Mutational analysis of a nanobody designed against a bacterial sugar epimerase

The starting design was a 114-residue nanobody (VHH) modelled against a mostly loop-covered face of a bacterial sugar epimerase. All structures and binding effects were predictions from computer-generated interfaces, not measurements. Residues are numbered sequentially along each chain, not by an antibody scheme.

Target sequence: MSGPRLIPGGLHRDARGEVRFVNDFGLEGVDRFYAVSPATVGEVRGWVGHLREAKWFFVTRGVIEVGVVRPKVWGQVSANDEIQRFRLDADHPAILEVPPGHYTGSVARTGGAILLVFSTGKMADAKTDDFRMPSVAWEISE

Starting design: QVQLVESGGGLVQAGGSLRLSCAASGSIISDYDSGWYRQAPGKQRELVAAIDVSGRIVYADSVKGRFTLSRDNAKNTVYLQMNSLKPEDTAVYYCNVNRYRLYWGQGTQVTVSS

Modelled complex:
Amino acid sequence: MSGPRLIPGGLHRDARGEVRFVNDFGLEGVDRFYAVSPATVGEVRGWVGHLREAKWFFVTRGVIEVGVVRPKVWGQVSANDEIQRFRLDADHPAILEVPPGHYTGSVARTGGAILLVFSTGKMADAKTDDFRMPSVAWEISE
Amino acid sequence: QVQLVESGGGLVQAGGSLRLSCAASGSIISDYDSGWYRQAPGKQRELVAAIDVSGRIVYADSVKGRFTLSRDNAKNTVYLQMNSLKPEDTAVYYCNVNRYRLYWGQGTQVTVSS
């Protein structure tokens, strides 16, 4: 597992409402999840990295852009670090799968956006696998 | 609204020093992550140094040991002390702050002659 990838889904809409689904995501290895409701458009949340934990990102409302970085040296910023950018849009449902060994950052592009985050690993291990970098360490814009 | 004013750029000989300042208004700078980026002509903008609200600082590989980032909360200012300057440090230097959105300064030119 070398890099992040999108698992596409779909949207069904009728008089009763909407169903967003990603049938090719079978929740394999997921131990927990949480929801993020960003307070403001344009403020970067991040960067959070994991060496053992994998994550899956799913936007249920609005638009959130996610940056994914596999730094050349863990815990450092290098000039040649590549930033992969993914636009997660509730109107085009998809799961973004992020393997271990990456930092992630996000920025809401619409108000009221909601991001679900699924992850591997037990809560007891979470504190020893929680690596932080300043939110300005890598640039998500464009 | 946050406003950022950079100062301290200029022309300096290789091996010299400069101190860049980024004064913030409209918000308390210690409440937000901030950093310095630089952009040389024809190149992508790159991180130089960043500090988070807890005071953790990271540096780009190319400037470690030569540049020092600091924050003066009383003056609401972030500083970049640049020592042992090299011609490849020539760039426009921008500060930024992540508060409500990502804000950027207008930039200050640093030119290092050989």

The nanobody sat across two stretches of the target, T40 to V44 and M133 to E139. Its CDR3 followed the first, forming backbone hydrogen bonds through Y100 and L102, while N98 bridged target V44 and S135. Along the second, binder D33 hydrogen-bonded to target S135, A50, D52 and V58 gathered around target P134, and N96 lay against target V136. The framework also took part: Y37 hydrogen-bonded to the target backbone, R45 formed a salt bridge with target E139, and L47 and D61 reached the target loop carrying V77 and S78. Each round mutated the working design, the best found up to that point.

In round 1, predicted binding after I51L+D52Y+R101Y was much weaker. In CDR2, I51 had grazed target P134 and D52 had rested against it, while R101 in CDR3 had met target G42. The variant could not be placed reliably. Two bulky rings at the interface may have been hard to accommodate, but no mutation could be singled out, and all were discarded.

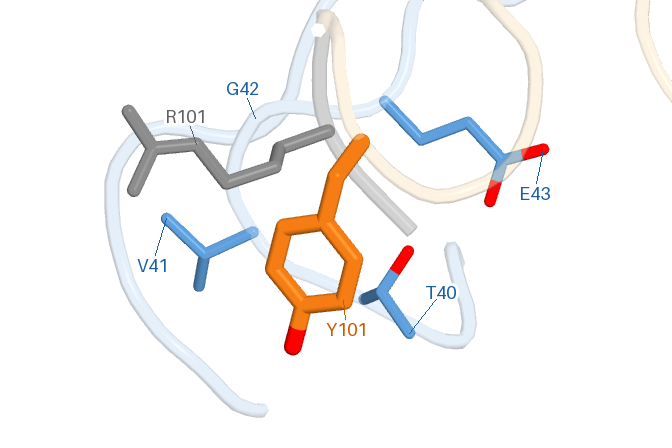
R101Y overlaid on the earlier pose near target T40 to E43, with the old side chain gray, the new one orange and target residues blue. These views use one predicted model apiece and draw its polar contacts as dashes; the text counts only contacts that most of the models share.

In round 2, the D33A+R56F+V58N mutations severely compromised predicted affinity, and none was kept. Alanine removed the CDR1 carboxylate that had hydrogen-bonded to target S135, and asparagine put a polar group where V58 had covered target M133 and P134. R56 had made only glancing contact. Either of the first two losses could have mattered, but no dependable model of the complex emerged.

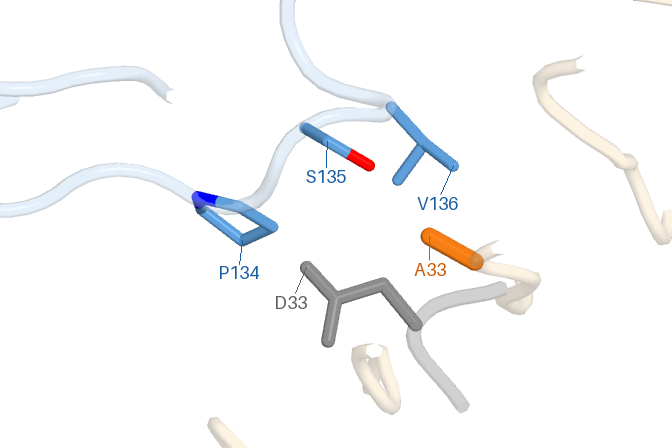
D33A beside target P134, S135 and V136.

In round 3, R56F alone was predicted to bind better than the working design. The CDR2 arginine had skimmed target R132, M133 and P134, whereas phenylalanine settled against P134. Aromatic rings stack well on proline, which probably explained the gain, even though backbone hydrogen bonds from binder Y100 to target T40 and from L102 to target G42 were lost. R56F was carried forward.

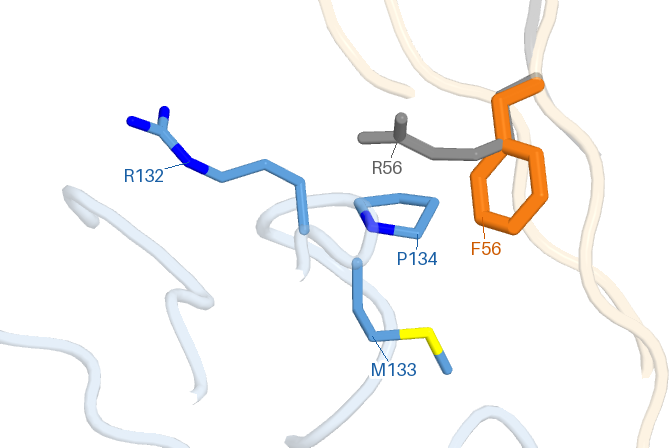
R56F beside target R132, M133 and P134.

In round 4, introducing L102I raised predicted affinity. The CDR3 leucine had only brushed target G42 and V136. Isoleucine, which branches closer to the backbone, made nonpolar contact with target V44, and binder F56 now also reached target M133. A closer fit to the valine was the likely benefit, and L102I joined the working design.

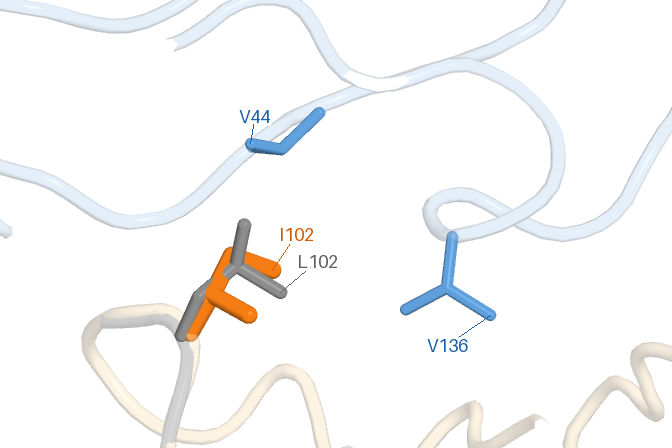
L102I with target V44 and V136.

After I51Y+R101L in round 5, the binder was expected to bind far more loosely, and the pair was dropped. I51 had been at the fringe of target P134, and R101 at the fringe of target G42 and E43. Such light contacts did not explain why the variant lacked a credible pose. Position 51 usually faces into a nanobody's core, so tyrosine may have disturbed CDR2.

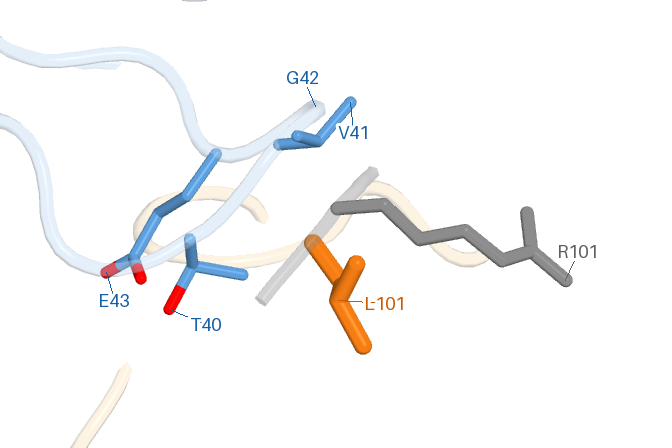
R101L overlaid on the earlier pose near target T40, V41, G42 and E43.

In round 6, modelled binding after D33S+Y100I was much weaker. Serine shortened and neutralized the side chain that had gripped target S135. Isoleucine replaced a tyrosine that had leaned on target T40 and formed a backbone hydrogen bond with target E43. Both target stretches were thus affected at once, the placement became uncertain, and neither mutation was retained.

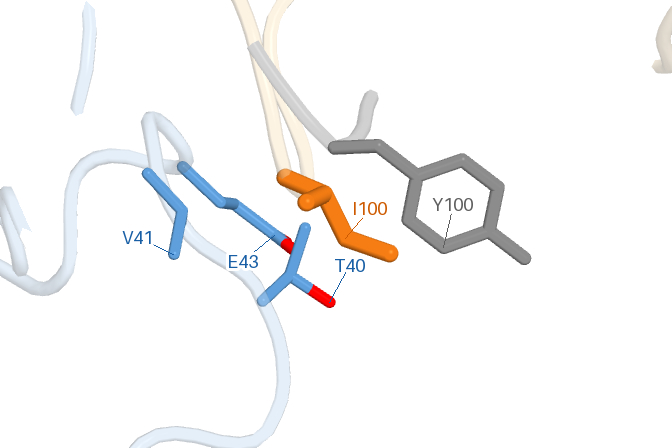
Y100I overlaid on the earlier pose near target T40, V41 and E43.

In round 7, the G35M mutation sharply compromised predicted affinity and was rejected. This glycine, at the end of CDR1, had sat just within reach of target V136. The variant yielded no trustworthy pose, suggesting that a long side chain overfilled the space where the target loop approached the nanobody.

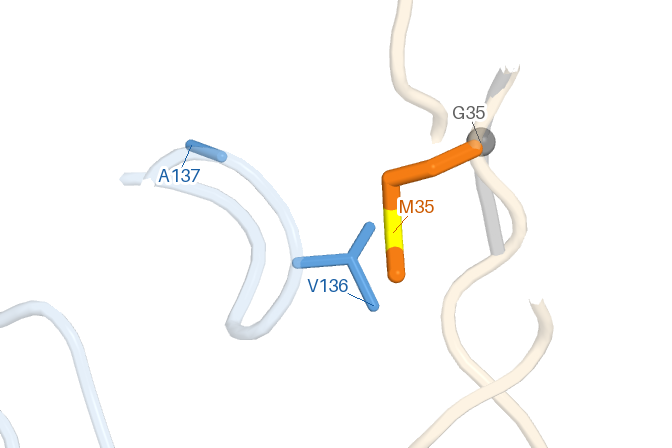
G35M overlaid on the earlier pose near target V136 and A137.

In round 8, V53T+Y100R was predicted to bind better than the working design, and both mutations were adopted. Position 53 in CDR2 had no persistent target contact before or after. R100 kept the tyrosine's contact with target T40 and its backbone bond to target E43, while binder D61 lost a backbone bond to target V77. A positive charge near E43 might have helped, but no salt bridge appeared, and the contacts left the gain unexplained.

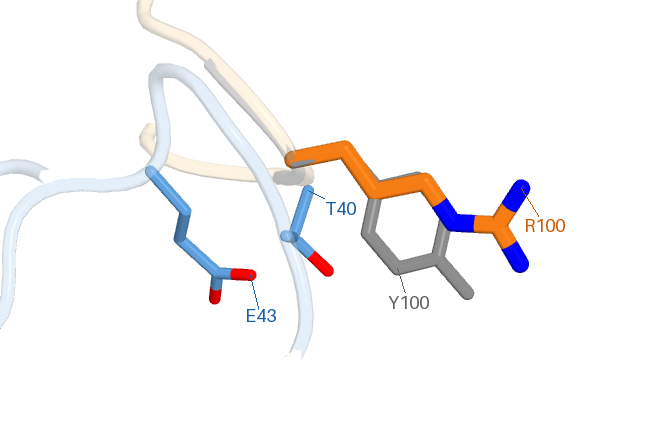
Y100R with target T40 and E43.

In round 9, introducing I28V left predicted affinity about the same. Neither residue at this CDR1 position engaged the target consistently, so removing a methyl group presumably mattered little. The working design kept I28.

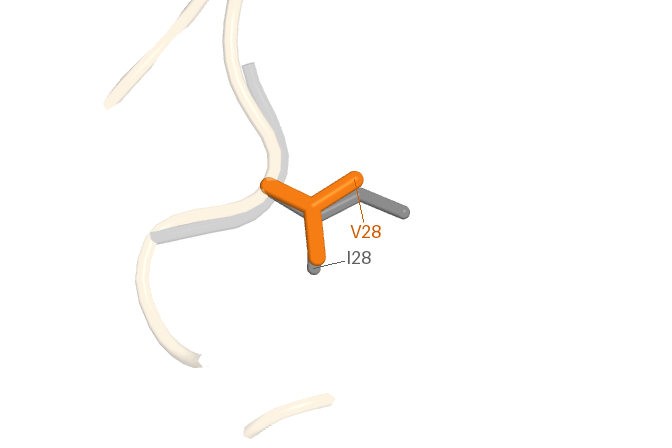
I28V, with no target residue close enough to be drawn.

After I51H+D52N+I102P in round 10, the binder was expected to bind far more loosely. H51 and N52 met target P134 much as their predecessors had. P102, however, only grazed target G42, V44 and S141, and binder N98 also lost its packing with V44. Binder V58 gained contact with target Q76. Weaker coverage of V44 was a plausible cause, although the CDR2 mutations could also have contributed. The set was discarded.

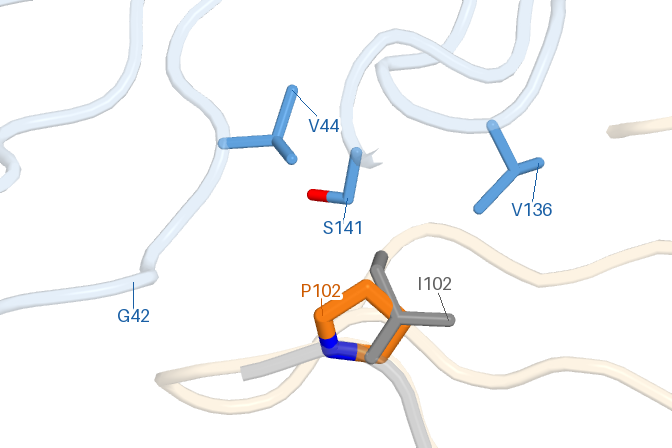
I102P with target G42, V44, V136 and S141.

In round 11, predicted binding after D33S+F56D+V58I was much weaker, and the working design stood. All three original residues had touched target P134, with D33 also bonding to target S135 and V58 covering target M133. The variant had no well-defined pose. It had lost a carboxylate and an aromatic ring around one small patch, and their effects could not be separated.

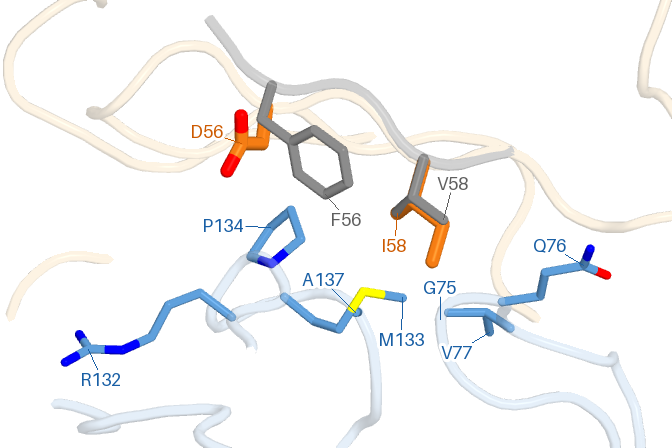
V58I and F56D overlaid on the earlier pose near target Q76, V77, M133 and P134.

In round 12, the D33S mutation alone greatly compromised predicted affinity and was not kept. Serine hydrogen-bonded to the backbone of target S135 and V136, but lacked the aspartate's bond to the S135 side chain and its packing with P134 and S135. Binder A50 gained contact with target V136, and R100 lost its backbone bond to target E43. The aspartate's reach and charge therefore seemed important, and their loss may have accounted for much of rounds 2, 6 and 11.

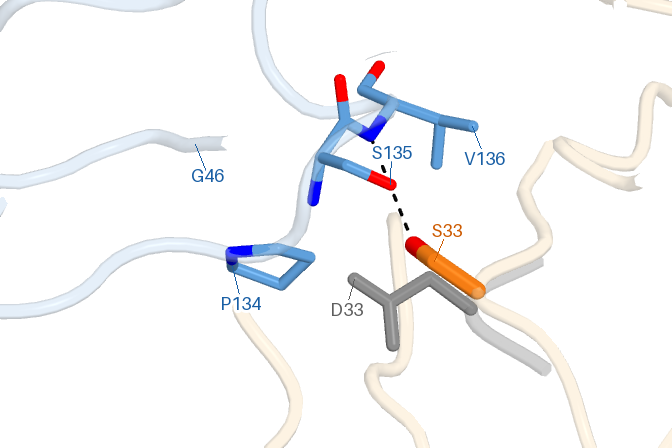
D33S with target G46, P134, S135 and V136.

In round 13, G35T+I51T+N96D was predicted to bind far worse than the working design and was set aside. G35 and N96 had both bordered target V136, and I51 had lain at the edge of target P134. No reliable complex was obtained. Crowding the valine or placing a charge against it could have been costly, as could a polar residue at position 51.

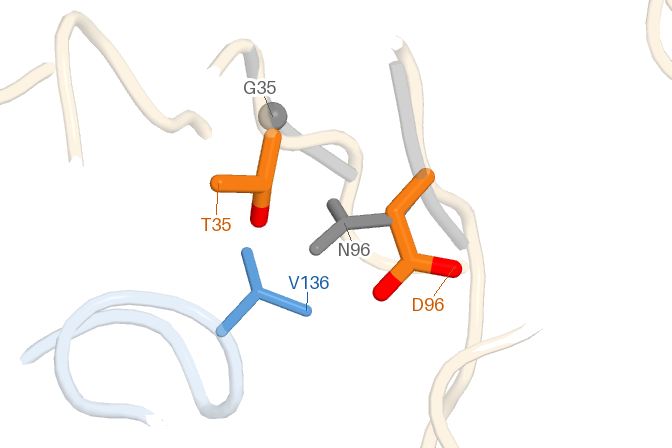
N96D and G35T overlaid on the earlier pose near target V136.

In round 14, introducing F56D alone lowered predicted affinity by a wide margin. Phenylalanine had lain against target P134, which aspartate scarcely reached. Binder D61 recovered its backbone bond to target V77, evidently without compensating. A short, charged side chain appeared poorly suited to this nonpolar patch, and F56 stayed.

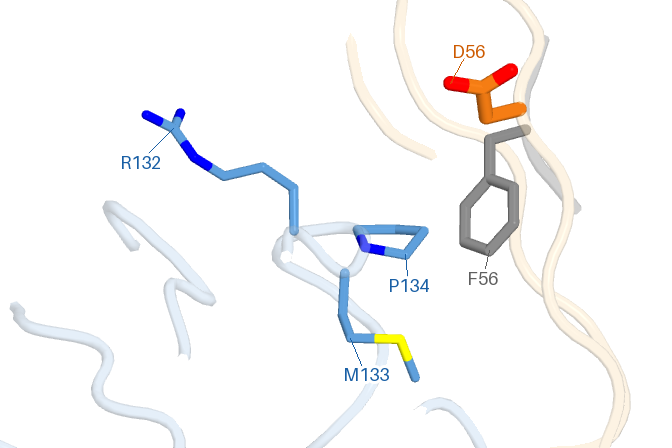
F56D beside target R132, M133 and P134.

After N98Y+R101H in round 15, the binder was expected to bind far more loosely, and both mutations were dropped. N98 had rested on target V44 and hydrogen-bonded to its backbone and to target S135, whereas R101 had only skirted target G42 and E43. The variant could not be positioned with confidence. Tyrosine probably could not reproduce the small amide's bridge, although H101 was not tested separately.

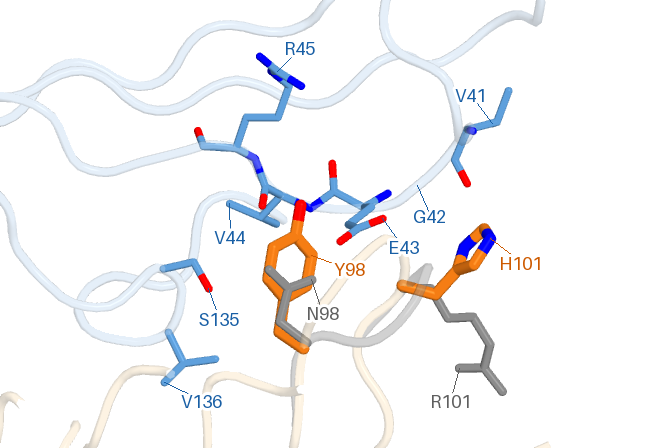
N98Y and R101H overlaid on the earlier pose near target G42, E43, V44, S135 and V136.

In round 16, predicted binding after Y32S+N96T+R99Y was stronger, and all three were carried forward. Positions 32 in CDR1 and 99 in CDR3 had no lasting target contact in either form. T96 lay against target V136 as asparagine had, and binder R100 lost its backbone bond to target E43. Threonine's methyl group may have suited the valine better, but indirect effects of the other mutations were also possible.

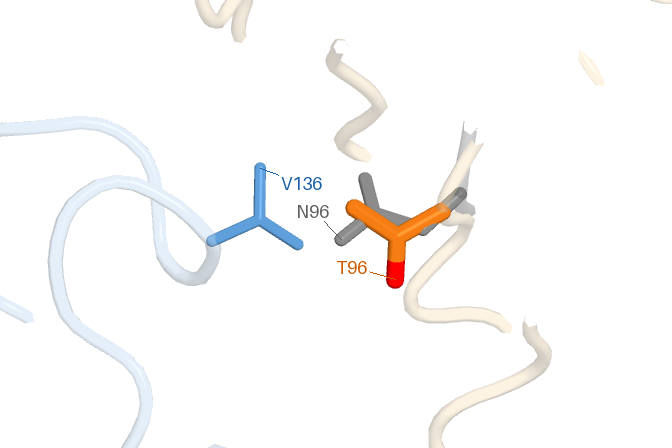
N96T beside target V136.

In round 17, the S34H+G35A+R101K mutations left predicted affinity essentially intact. H34, like serine, made only slight contact with target V136, while A35 now pressed against it. K101 preserved the positive charge and the contact with target G42, and binder R100 regained its backbone bond to target E43. Position 35 apparently had room for a methyl group, but without a net gain the set was not adopted.

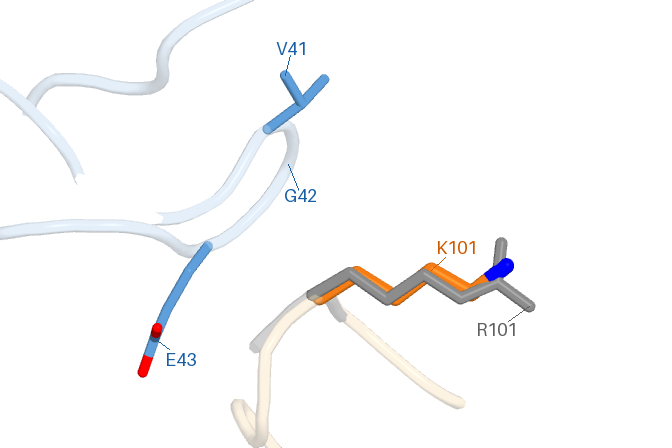
R101K with target V41, G42 and E43.

In round 18, F56Y was predicted to bind about as well as the working design. Tyrosine maintained contact with target P134 but not M133, and binder A50 gained contact with target V136. The ring seemed to be what mattered, with the hydroxyl adding no clear benefit, so F56 was retained.

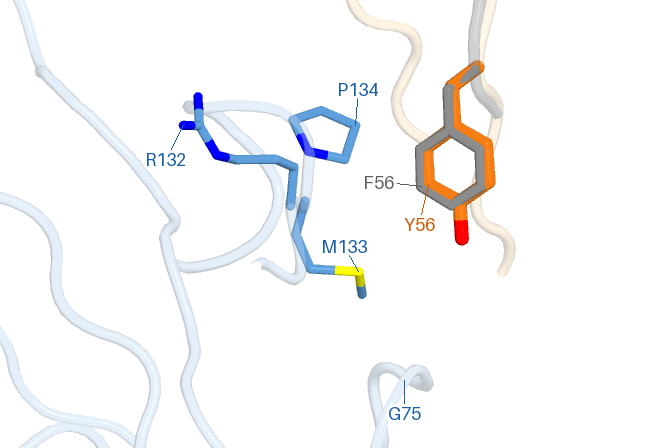
F56Y with target G75, R132, M133 and P134.

The best design overall came from round 16 and carried Y32S+V53T+R56F+N96T+R99Y+Y100R+L102I. It had a confidently modelled interface and was predicted to bind far better than the starting design.

Final design: QVQLVESGGGLVQAGGSLRLSCAASGSIISDSDSGWYRQAPGKQRELVAAIDTSGFIVYADSVKGRFTLSRDNAKNTVYLQMNSLKPEDTAVYYCTVNYRRIYWGQGTQVTVSS

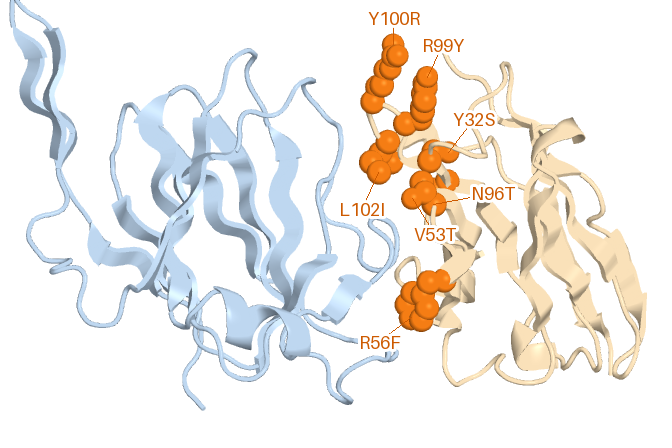
The whole final complex, with the target pale blue, the binder pale orange and side chains that differ from the start as orange spheres.

For this target, the predictions favored nonpolar coverage of P134 and V44 alongside well-placed hydrogen bonds to S135. Single mutations gave the clearest evidence: the binder did best with an aromatic ring at 56 against target P134, isoleucine at 102 against target V44, and aspartate at 33 against target S135. Binder N98 bridged the two target stretches, and small, uncharged residues at 35 and 96 accommodated target V136. Arginine at 100 and arginine or lysine at 101 were compatible with the target loop from T40 to E43, although these were only varied in combinations. Framework residues Y37, R45, L47 and W104 held target V77 and V136 to E139, including the salt bridge to E139, but were never mutated.

The predictions argued against serine at binder position 33, aspartate or arginine at 56, and a long side chain at 35. With less certainty, because other mutations accompanied them, they also disfavored replacing I51, tyrosine at 98, aspartate at 96 and proline at 102.